Reading a nanobody interface with an RNA methyltransferase

An aspartate sits in a loop of an RNA methyltransferase from the Parcubacteria group, a negative charge flanked by two methionines. This enzyme is our target, and our binder is a nanobody. Every structure and outcome here comes from computation, with nothing measured at the bench.

The target sequence: MAQRQVAVVLPSIRSAHNTGSFFRTADAAGVSKIYLAGYTAPPPHPHVLKVSLGAEESVPWEYCADPIDLATKLCDEGYQSVGVELTDYSVDFRKANYSDKVALWFGNEIHGLSPELQQLMDMMVKIPMHGLKESLNVSVAGGVMIYHVTHY

The starting nanobody: QVQLVESGGGLVQAGGSLRLSCAASGRTLGVGAMGWFRQAQGKEREFVATIDLNISETYYTNSVKGRFTISRDDATNTVYLQMNSLKPEDTAIYYCAAIVRLLGLDLYTLANYDYWGQGTQVTVSS

Predicted starting complex, target first:
Amino acid sequence: MAQRQVAVVLPSIRSAHNTGSFFRTADAAGVSKIYLAGYTAPPPHPHVLKVSLGAEESVPWEYCADPIDLATKLCDEGYQSVGVELTDYSVDFRKANYSDKVALWFGNEIHGLSPELQQLMDMMVKIPMHGLKESLNVSVAGGVMIYHVTHY
Amino acid sequence: QVQLVESGGGLVQAGGSLRLSCAASGRTLGVGAMGWFRQAQGKEREFVATIDLNISETYYTNSVKGRFTISRDDATNTVYLQMNSLKPEDTAIYYCAAIVRLLGLDLYTLANYDYWGQGTQVTVSS
């Protein structure tokens, strides 16, 4: 079975540590590319490097200032854009159909994905919560989603 | 960008079967649902069946449940409506329709569908 081509998009991650964690997960899972945008601090930011531990050298990445422009660019390149967020209309990530080329979008730690970005997503998915907490840390959600979409 | 082309309509005796096809061309990513509506002469266009392409779930109006089956062929970006046990009241123009980004939209409302085909006539004689 051919493995999906998966990109990761971080349009507004506040924590450089969370960004660094995404690089490590992406390297481990075989993510094709990381896109950083807006607020997200890219390498060589010290706190990114402290966590990424060299993964930023093995995983291709680029910075795009405007996440709206980035969504359009990825659409034109044939990516399915999938927003990861717990909303009333997000579908269970395990039930969703993923294309051969997928861009996974992970939003701000506090505010999630902006309404403008959500309207540009082809699909919104969620990781269902069965305990008392209402959400997962974004880098933890990244680990769950990236491995599921890349390998399952 | 998305173009929808229906085929497979025609004249059939009551109790017979037809299979409608709807081929989607243009950008295939971002189409969240595809389905069928029909319009009998003198009536409003009504929902028949839709498949949610994001999760592969199917939905039917009550009058066709058990007789019609909607399916998809991922390789050809085509949706089919297999119509069995046809009745004269199934006579209508059948329209293929698509929702590009589903995002909380209900599947039964015509206004939520972004693209429409030209329609294909189905006539069921008694």

Numbering runs sequentially along each chain, not by an antibody scheme. In the starting model that aspartate, Asp122, forms salt bridges with the binder's Arg27 in CDR1 and Arg101 in CDR3, while CDR2 lies against target Asn97. Each mutant is made from the best design so far, the incumbent, and compared with it.

Is the L29M+G30L mutant predicted to be the better binder?

Prediction: No, comparable, so the starting design stays. In CDR1, Leu29 rests against target Gly78, Tyr79 and Gln80, whereas methionine only grazes Gly78. Leu30 reaches target Cys75, but binder Arg101 loses its hold on target Leu120. The gain and the losses may cancel.

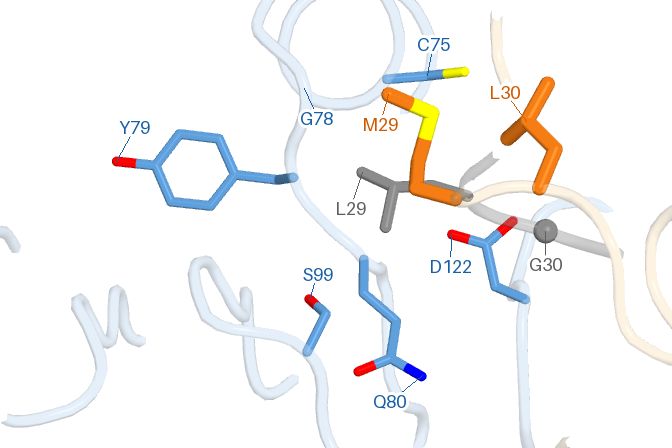
L29M+G30L near target Cys75, Gly78, Tyr79, Gln80 and Asp122, with old side chains gray, new ones orange and target residues blue. In every panel, a dashed line is a polar contact in that particular model; the discussion ignores those that don't recur across predictions.

Would R101I count as an affinity-maturing change?

Prediction: No, modelled affinity falls sharply. Binder Arg101 pairs with target Asp122 and hydrogen-bonds to the backbone of Leu120 and Met121. An isoleucine side chain can do neither, which may be why the mutant cannot be placed reliably on the target.

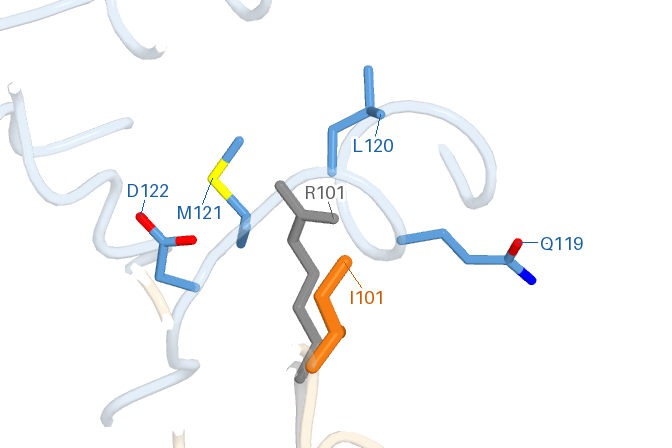
R101I laid onto the earlier design's pose, beside target Gln119, Leu120, Met121 and Asp122.

After N54H+V100R, how well does the nanobody bind?

Prediction: Probably better than before, and this mutant becomes the incumbent. In CDR2, His54 keeps the backbone hydrogen bonds to target Asn97 and the contact with Met123, and adds a bond to the backbone of Asp122. Arg100 in CDR3, like the valine before it, has no stable partner. Binder Arg101 shifts a hydrogen bond from target Leu120 to Gln119 and loses its salt bridge, while binder Leu103 leaves Gln119. Neither replacement can be credited alone.

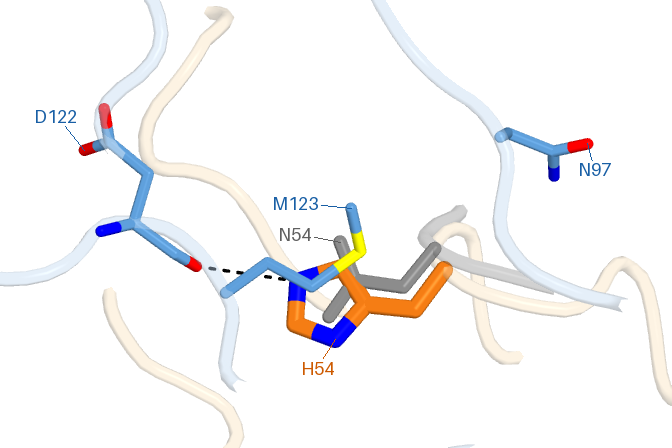
N54H beside target Asn97, Asp122 and Met123.

Is R27Y predicted to improve on this incumbent?

Prediction: No, it is far worse, with no dependable bound structure. Binder Arg27 supplies the incumbent's salt bridge to target Asp122. Tyrosine is neutral and stiffer, so it probably leaves that charge unanswered.

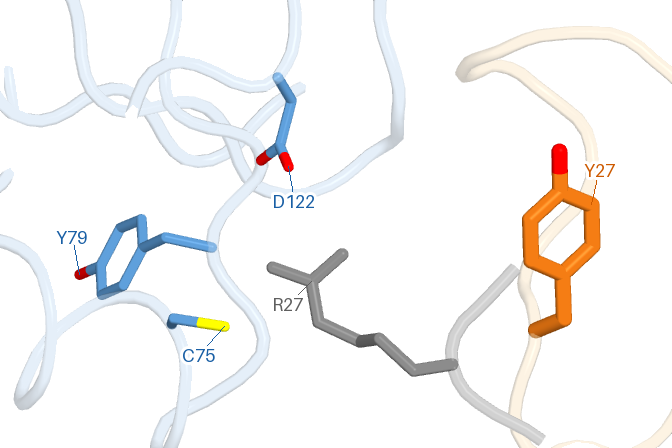
R27Y beside target Cys75, Tyr79 and Asp122.

Would H54I+I55D mature the affinity?

Prediction: No, expected affinity erodes badly, and the docking becomes uncertain. Isoleucine at binder position 54 has no side-chain hydrogen bond to offer. Aspartate at 55 puts a charge where Ile55 lies against target Val91 and Lys95, and shielding a charge from water is costly. Either could be responsible.

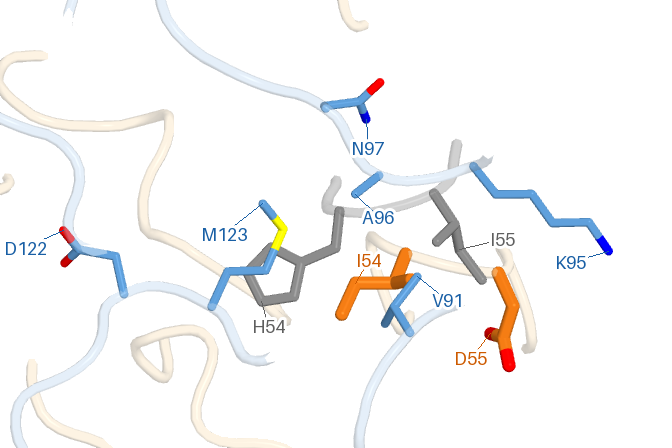
H54I+I55D among target Val91, Lys95, Asn97, Asp122 and Met123.

How well does the nanobody bind after L103A?

Prediction: Probably about as well as before, and the leucine stays. This CDR3 position touches target Tyr89 with either side chain, which suggests that leucine's extra bulk adds little in this incumbent.

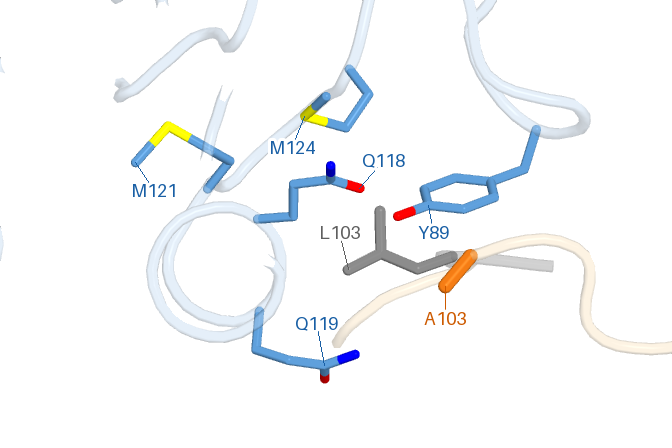
L103A near target Tyr89, Gln118, Gln119 and Met121.

Is the L53R+I55V mutant predicted to bind more tightly?

Prediction: No, it is worse. Binder position 53 still bonds to target Asn97 through its backbone, and Val55 still meets target Val91 and Lys95, so the contacts do not explain the loss. The smaller valine may fit less snugly, or the new charge may be unwelcome.

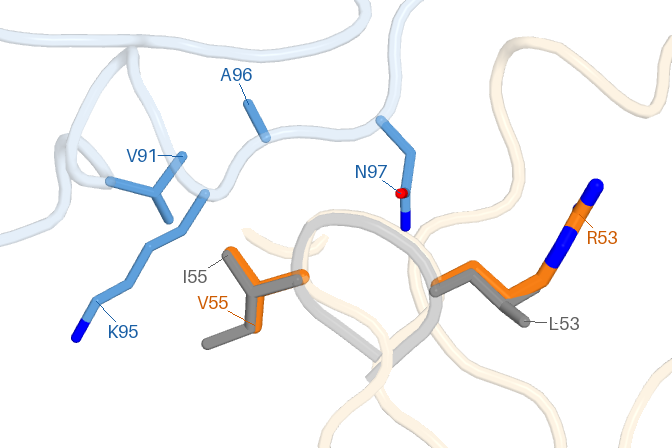
L53R+I55V beside target Val91, Lys95, Ala96 and Asn97.

Would R27K+S56Q be an affinity-maturing step?

Prediction: No, computed affinity drops steeply, and no trustworthy complex emerges. Lysine keeps the charge of binder Arg27 but lacks the reach and forked tip that arginine presents to target Asp122. Glutamine is longer than binder Ser56 and may not fit where serine hydrogen-bonds to target Asn97. We cannot separate the two effects.

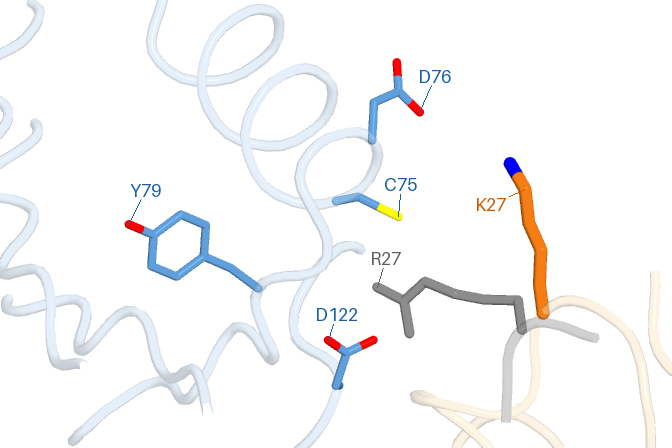
R27K beside target Cys75, Asp76, Tyr79 and Asp122.

After H54N+Y108R, how well does the nanobody bind?

Prediction: Probably better than before. Returning to Asn54 gives up the bond to the backbone of target Asp122 but keeps the contacts with Asn97 and Met123. Binder Arg101 regains its Asp122 salt bridge and its bond to target Leu120, and binder Leu103 meets target Gln119 again.

Position 108 in CDR3 has no lasting contact before or after, so any contribution from it is presumably indirect, and the credit cannot be divided. The new incumbent differs from the start by V100R+Y108R.

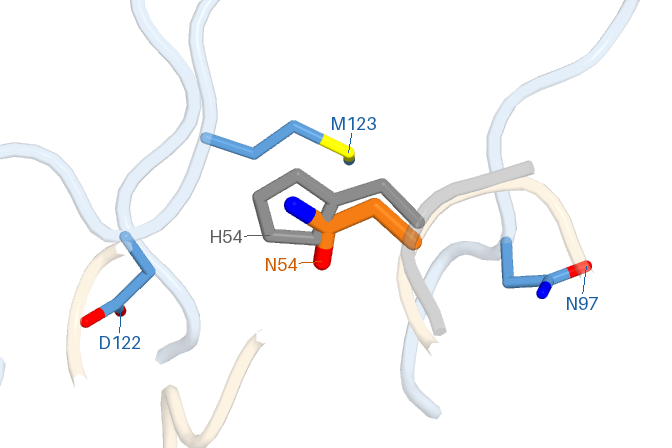
H54N beside target Asn97, Asp122 and Met123.

Is L53H+I55N predicted to give the better binder?

Prediction: No, a far worse one, whose position on the target is unresolved. Binder Leu53 uses its backbone to reach target Asn97, as histidine could too. Suspicion therefore falls on polar asparagine replacing Ile55 against target Val91 and Lys95, though the pair does not prove it.

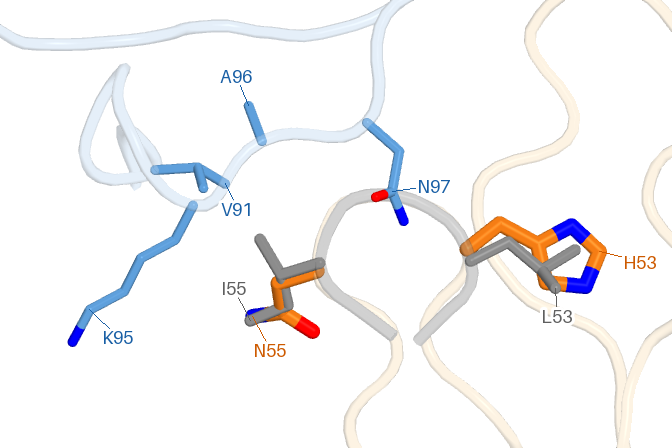
L53H+I55N beside target Val91, Lys95, Ala96 and Asn97.

Would G30R+L103R raise the affinity?

Prediction: No, modelled affinity stays flat, and the incumbent stands. Where binder Gly30 only brushes target Asp122, arginine lies against Gln80 and Asp122 and bonds to the backbone of Gly78. Binder Arg103 keeps leucine's contacts and adds hydrogen bonds to the target backbone at Gln118, Gln119 and Met121.

Meanwhile binder Arg27 loses a salt bridge it has in the incumbent with target Asp76, and binder Leu29 leaves Gly78 and Gln80. Those losses, or the cost of stripping water from arginines, may offset the new bonds.

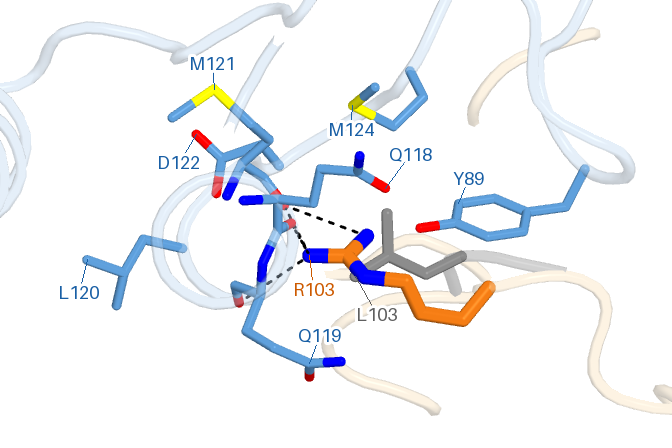
L103R among target Tyr89, Gln118, Gln119 and Met121.

How does binding fare after L53Q+G104V?

Prediction: Probably much less well than before. Binder Gln53 preserves the backbone bond to target Asn97. In CDR3, Gly104 skims target Tyr89, while valine makes no consistent contact. The binder also loses the links from Arg27 to target Asp76 and from Leu29 to target Gly78, and the hydrogen bond from Arg101 to target Leu120. Branched valine may reshape the loop, although Gln53 could share the blame.

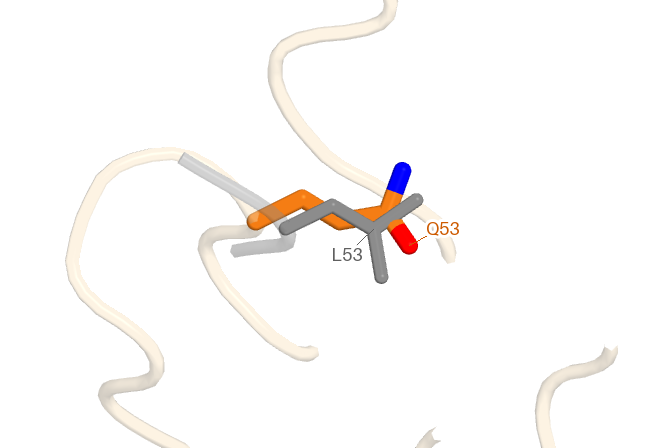
L53Q, with no target residue close enough to be drawn.

Is the R101F mutant predicted to be the stronger binder?

Prediction: No, far weaker, with no convincing placement. Phenylalanine might imitate the way binder Arg101 leans on target Leu120 and Met121, but its ring cannot bond to the Leu120 backbone or form a salt bridge with Asp122. Bulk alone seems insufficient.

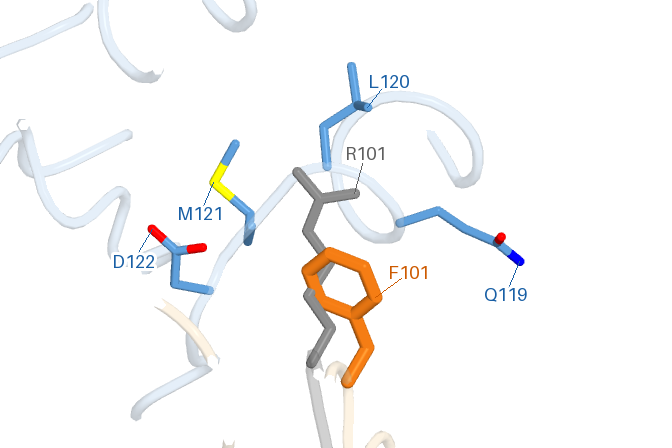
R101F beside target Gln119, Leu120, Met121 and Asp122.

Would G30I count as an affinity-maturing change?

Prediction: Yes, computed affinity rises, and Ile30 joins the incumbent. In place of glycine's glancing contact, isoleucine settles against target Gln80 and Asp122, and binder Arg100 now forms a salt bridge with Asp122. The binder gives up the Arg27 bridge to target Asp76 and the Leu29 contacts with target Gly78 and Gln80.

This replacement comes alone, so it earns the credit. Its benefit plausibly combines direct packing with bringing Arg100 into play, which neither the Leu30 nor the Arg30 mutant does.

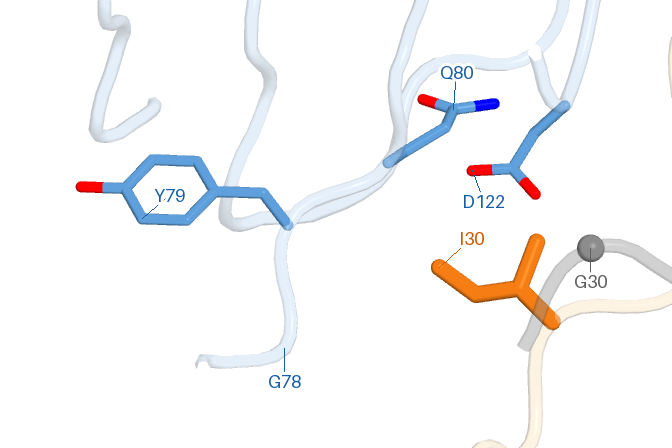
G30I beside target Gly78, Tyr79, Gln80 and Asp122.

After G104F, how well does the nanobody bind?

Prediction: Probably far less well than before. Phenylalanine makes fuller contact with target Tyr89 than binder Gly104 does, so the contacts do not account for the result. Glycine allows backbone shapes that other residues resist, and CDR3 may need one here.

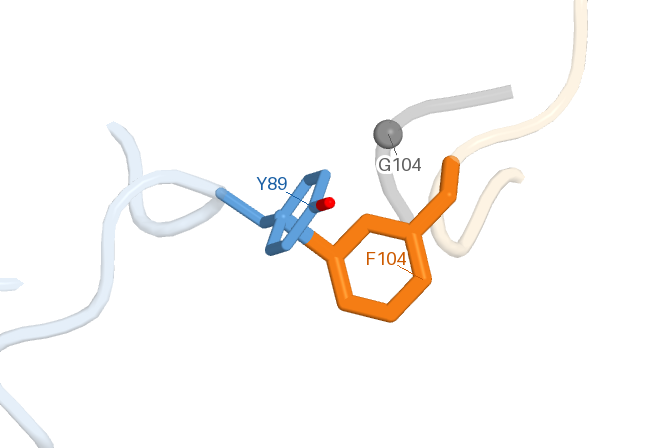
G104F beside target Tyr89.

Is R101W predicted to outdo the incumbent?

Prediction: No, it is far worse, and the complex cannot be modelled with confidence. Tryptophan can donate a hydrogen bond, but it is rigid and uncharged. It probably cannot serve both target Leu120 and Asp122 as binder Arg101 does, even with Arg100 next door.

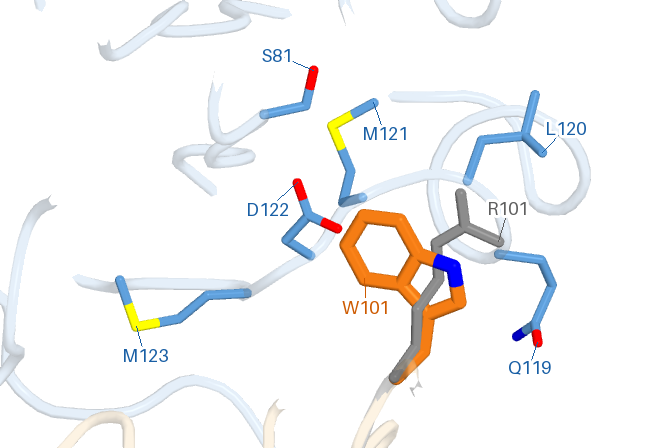
R101W laid onto the earlier design's pose, near target Gln119, Leu120, Met121 and Asp122.

Would S56D+G104A mature the affinity?

Prediction: No, expected affinity erodes. Binder Asp56 retains the hydrogen bond to target Asn97, and Ala104 sits more fully against target Tyr89, so no lost contact explains it. The result fits a preference for glycine at 104, but the new charge at 56 may also cost something.

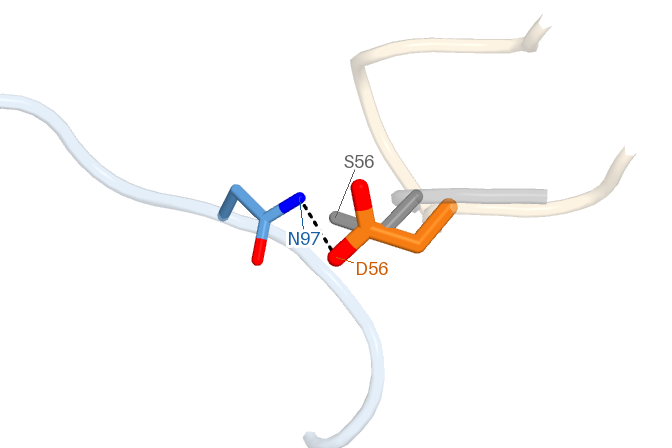
S56D beside target Asn97.

How well does the nanobody bind after L53I?

Prediction: Probably about as well as before, so Leu53 stays. The bond to target Asn97 comes from the binder's backbone and survives, as we might expect when one nonpolar side chain replaces its isomer.

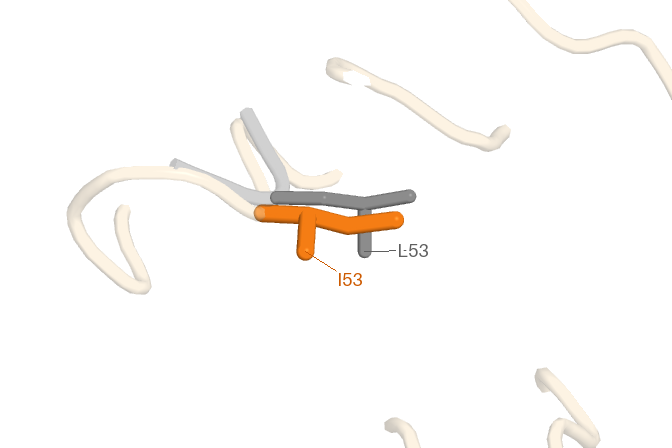
L53I, with no target residue near enough to appear.

The best design overall carries G30I+V100R+Y108R. It is predicted to bind far better than the starting nanobody, and its interface is modelled with confidence.

Its sequence: QVQLVESGGGLVQAGGSLRLSCAASGRTLIVGAMGWFRQAQGKEREFVATIDLNISETYYTNSVKGRFTISRDDATNTVYLQMNSLKPEDTAIYYCAAIRRLLGLDLRTLANYDYWGQGTQVTVSS

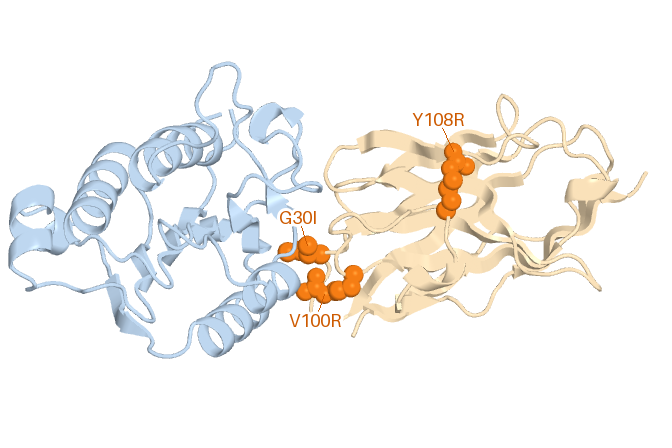
The whole final complex, with the target pale blue, the binder pale orange and the side chains that differ from the start as orange spheres.

What, then, does this target want from a binder? The predictions favor positive charge and close packing around target Asp122. Binder Arg101 supplies a salt bridge while also holding the backbone of target Leu120, and Arg100 joins it at Asp122 once Ile30 lies against that residue and Gln80. Binder Arg27 appears important while it bridges to Asp122, although it is no longer among the final contacts.

Along CDR2, the predictions favor backbone hydrogen bonds from positions 53 and 54 to target Asn97, supported by the small, polar Ser56. Position 54 accommodates asparagine or histidine against target Met123, and position 55 appears to want a full-sized nonpolar side chain against target Val91 and Lys95, though it never changes alone. There is more freedom at binder position 53, which accepts isoleucine, and at 103, where alanine, leucine and arginine all reach target Tyr89.

The predictions argue against hydrophobic or aromatic substitutes for binder Arg101 and, less certainly, polar residues at 55. They also favor leaving Gly104 without a side chain, even when adding one would touch more of the target.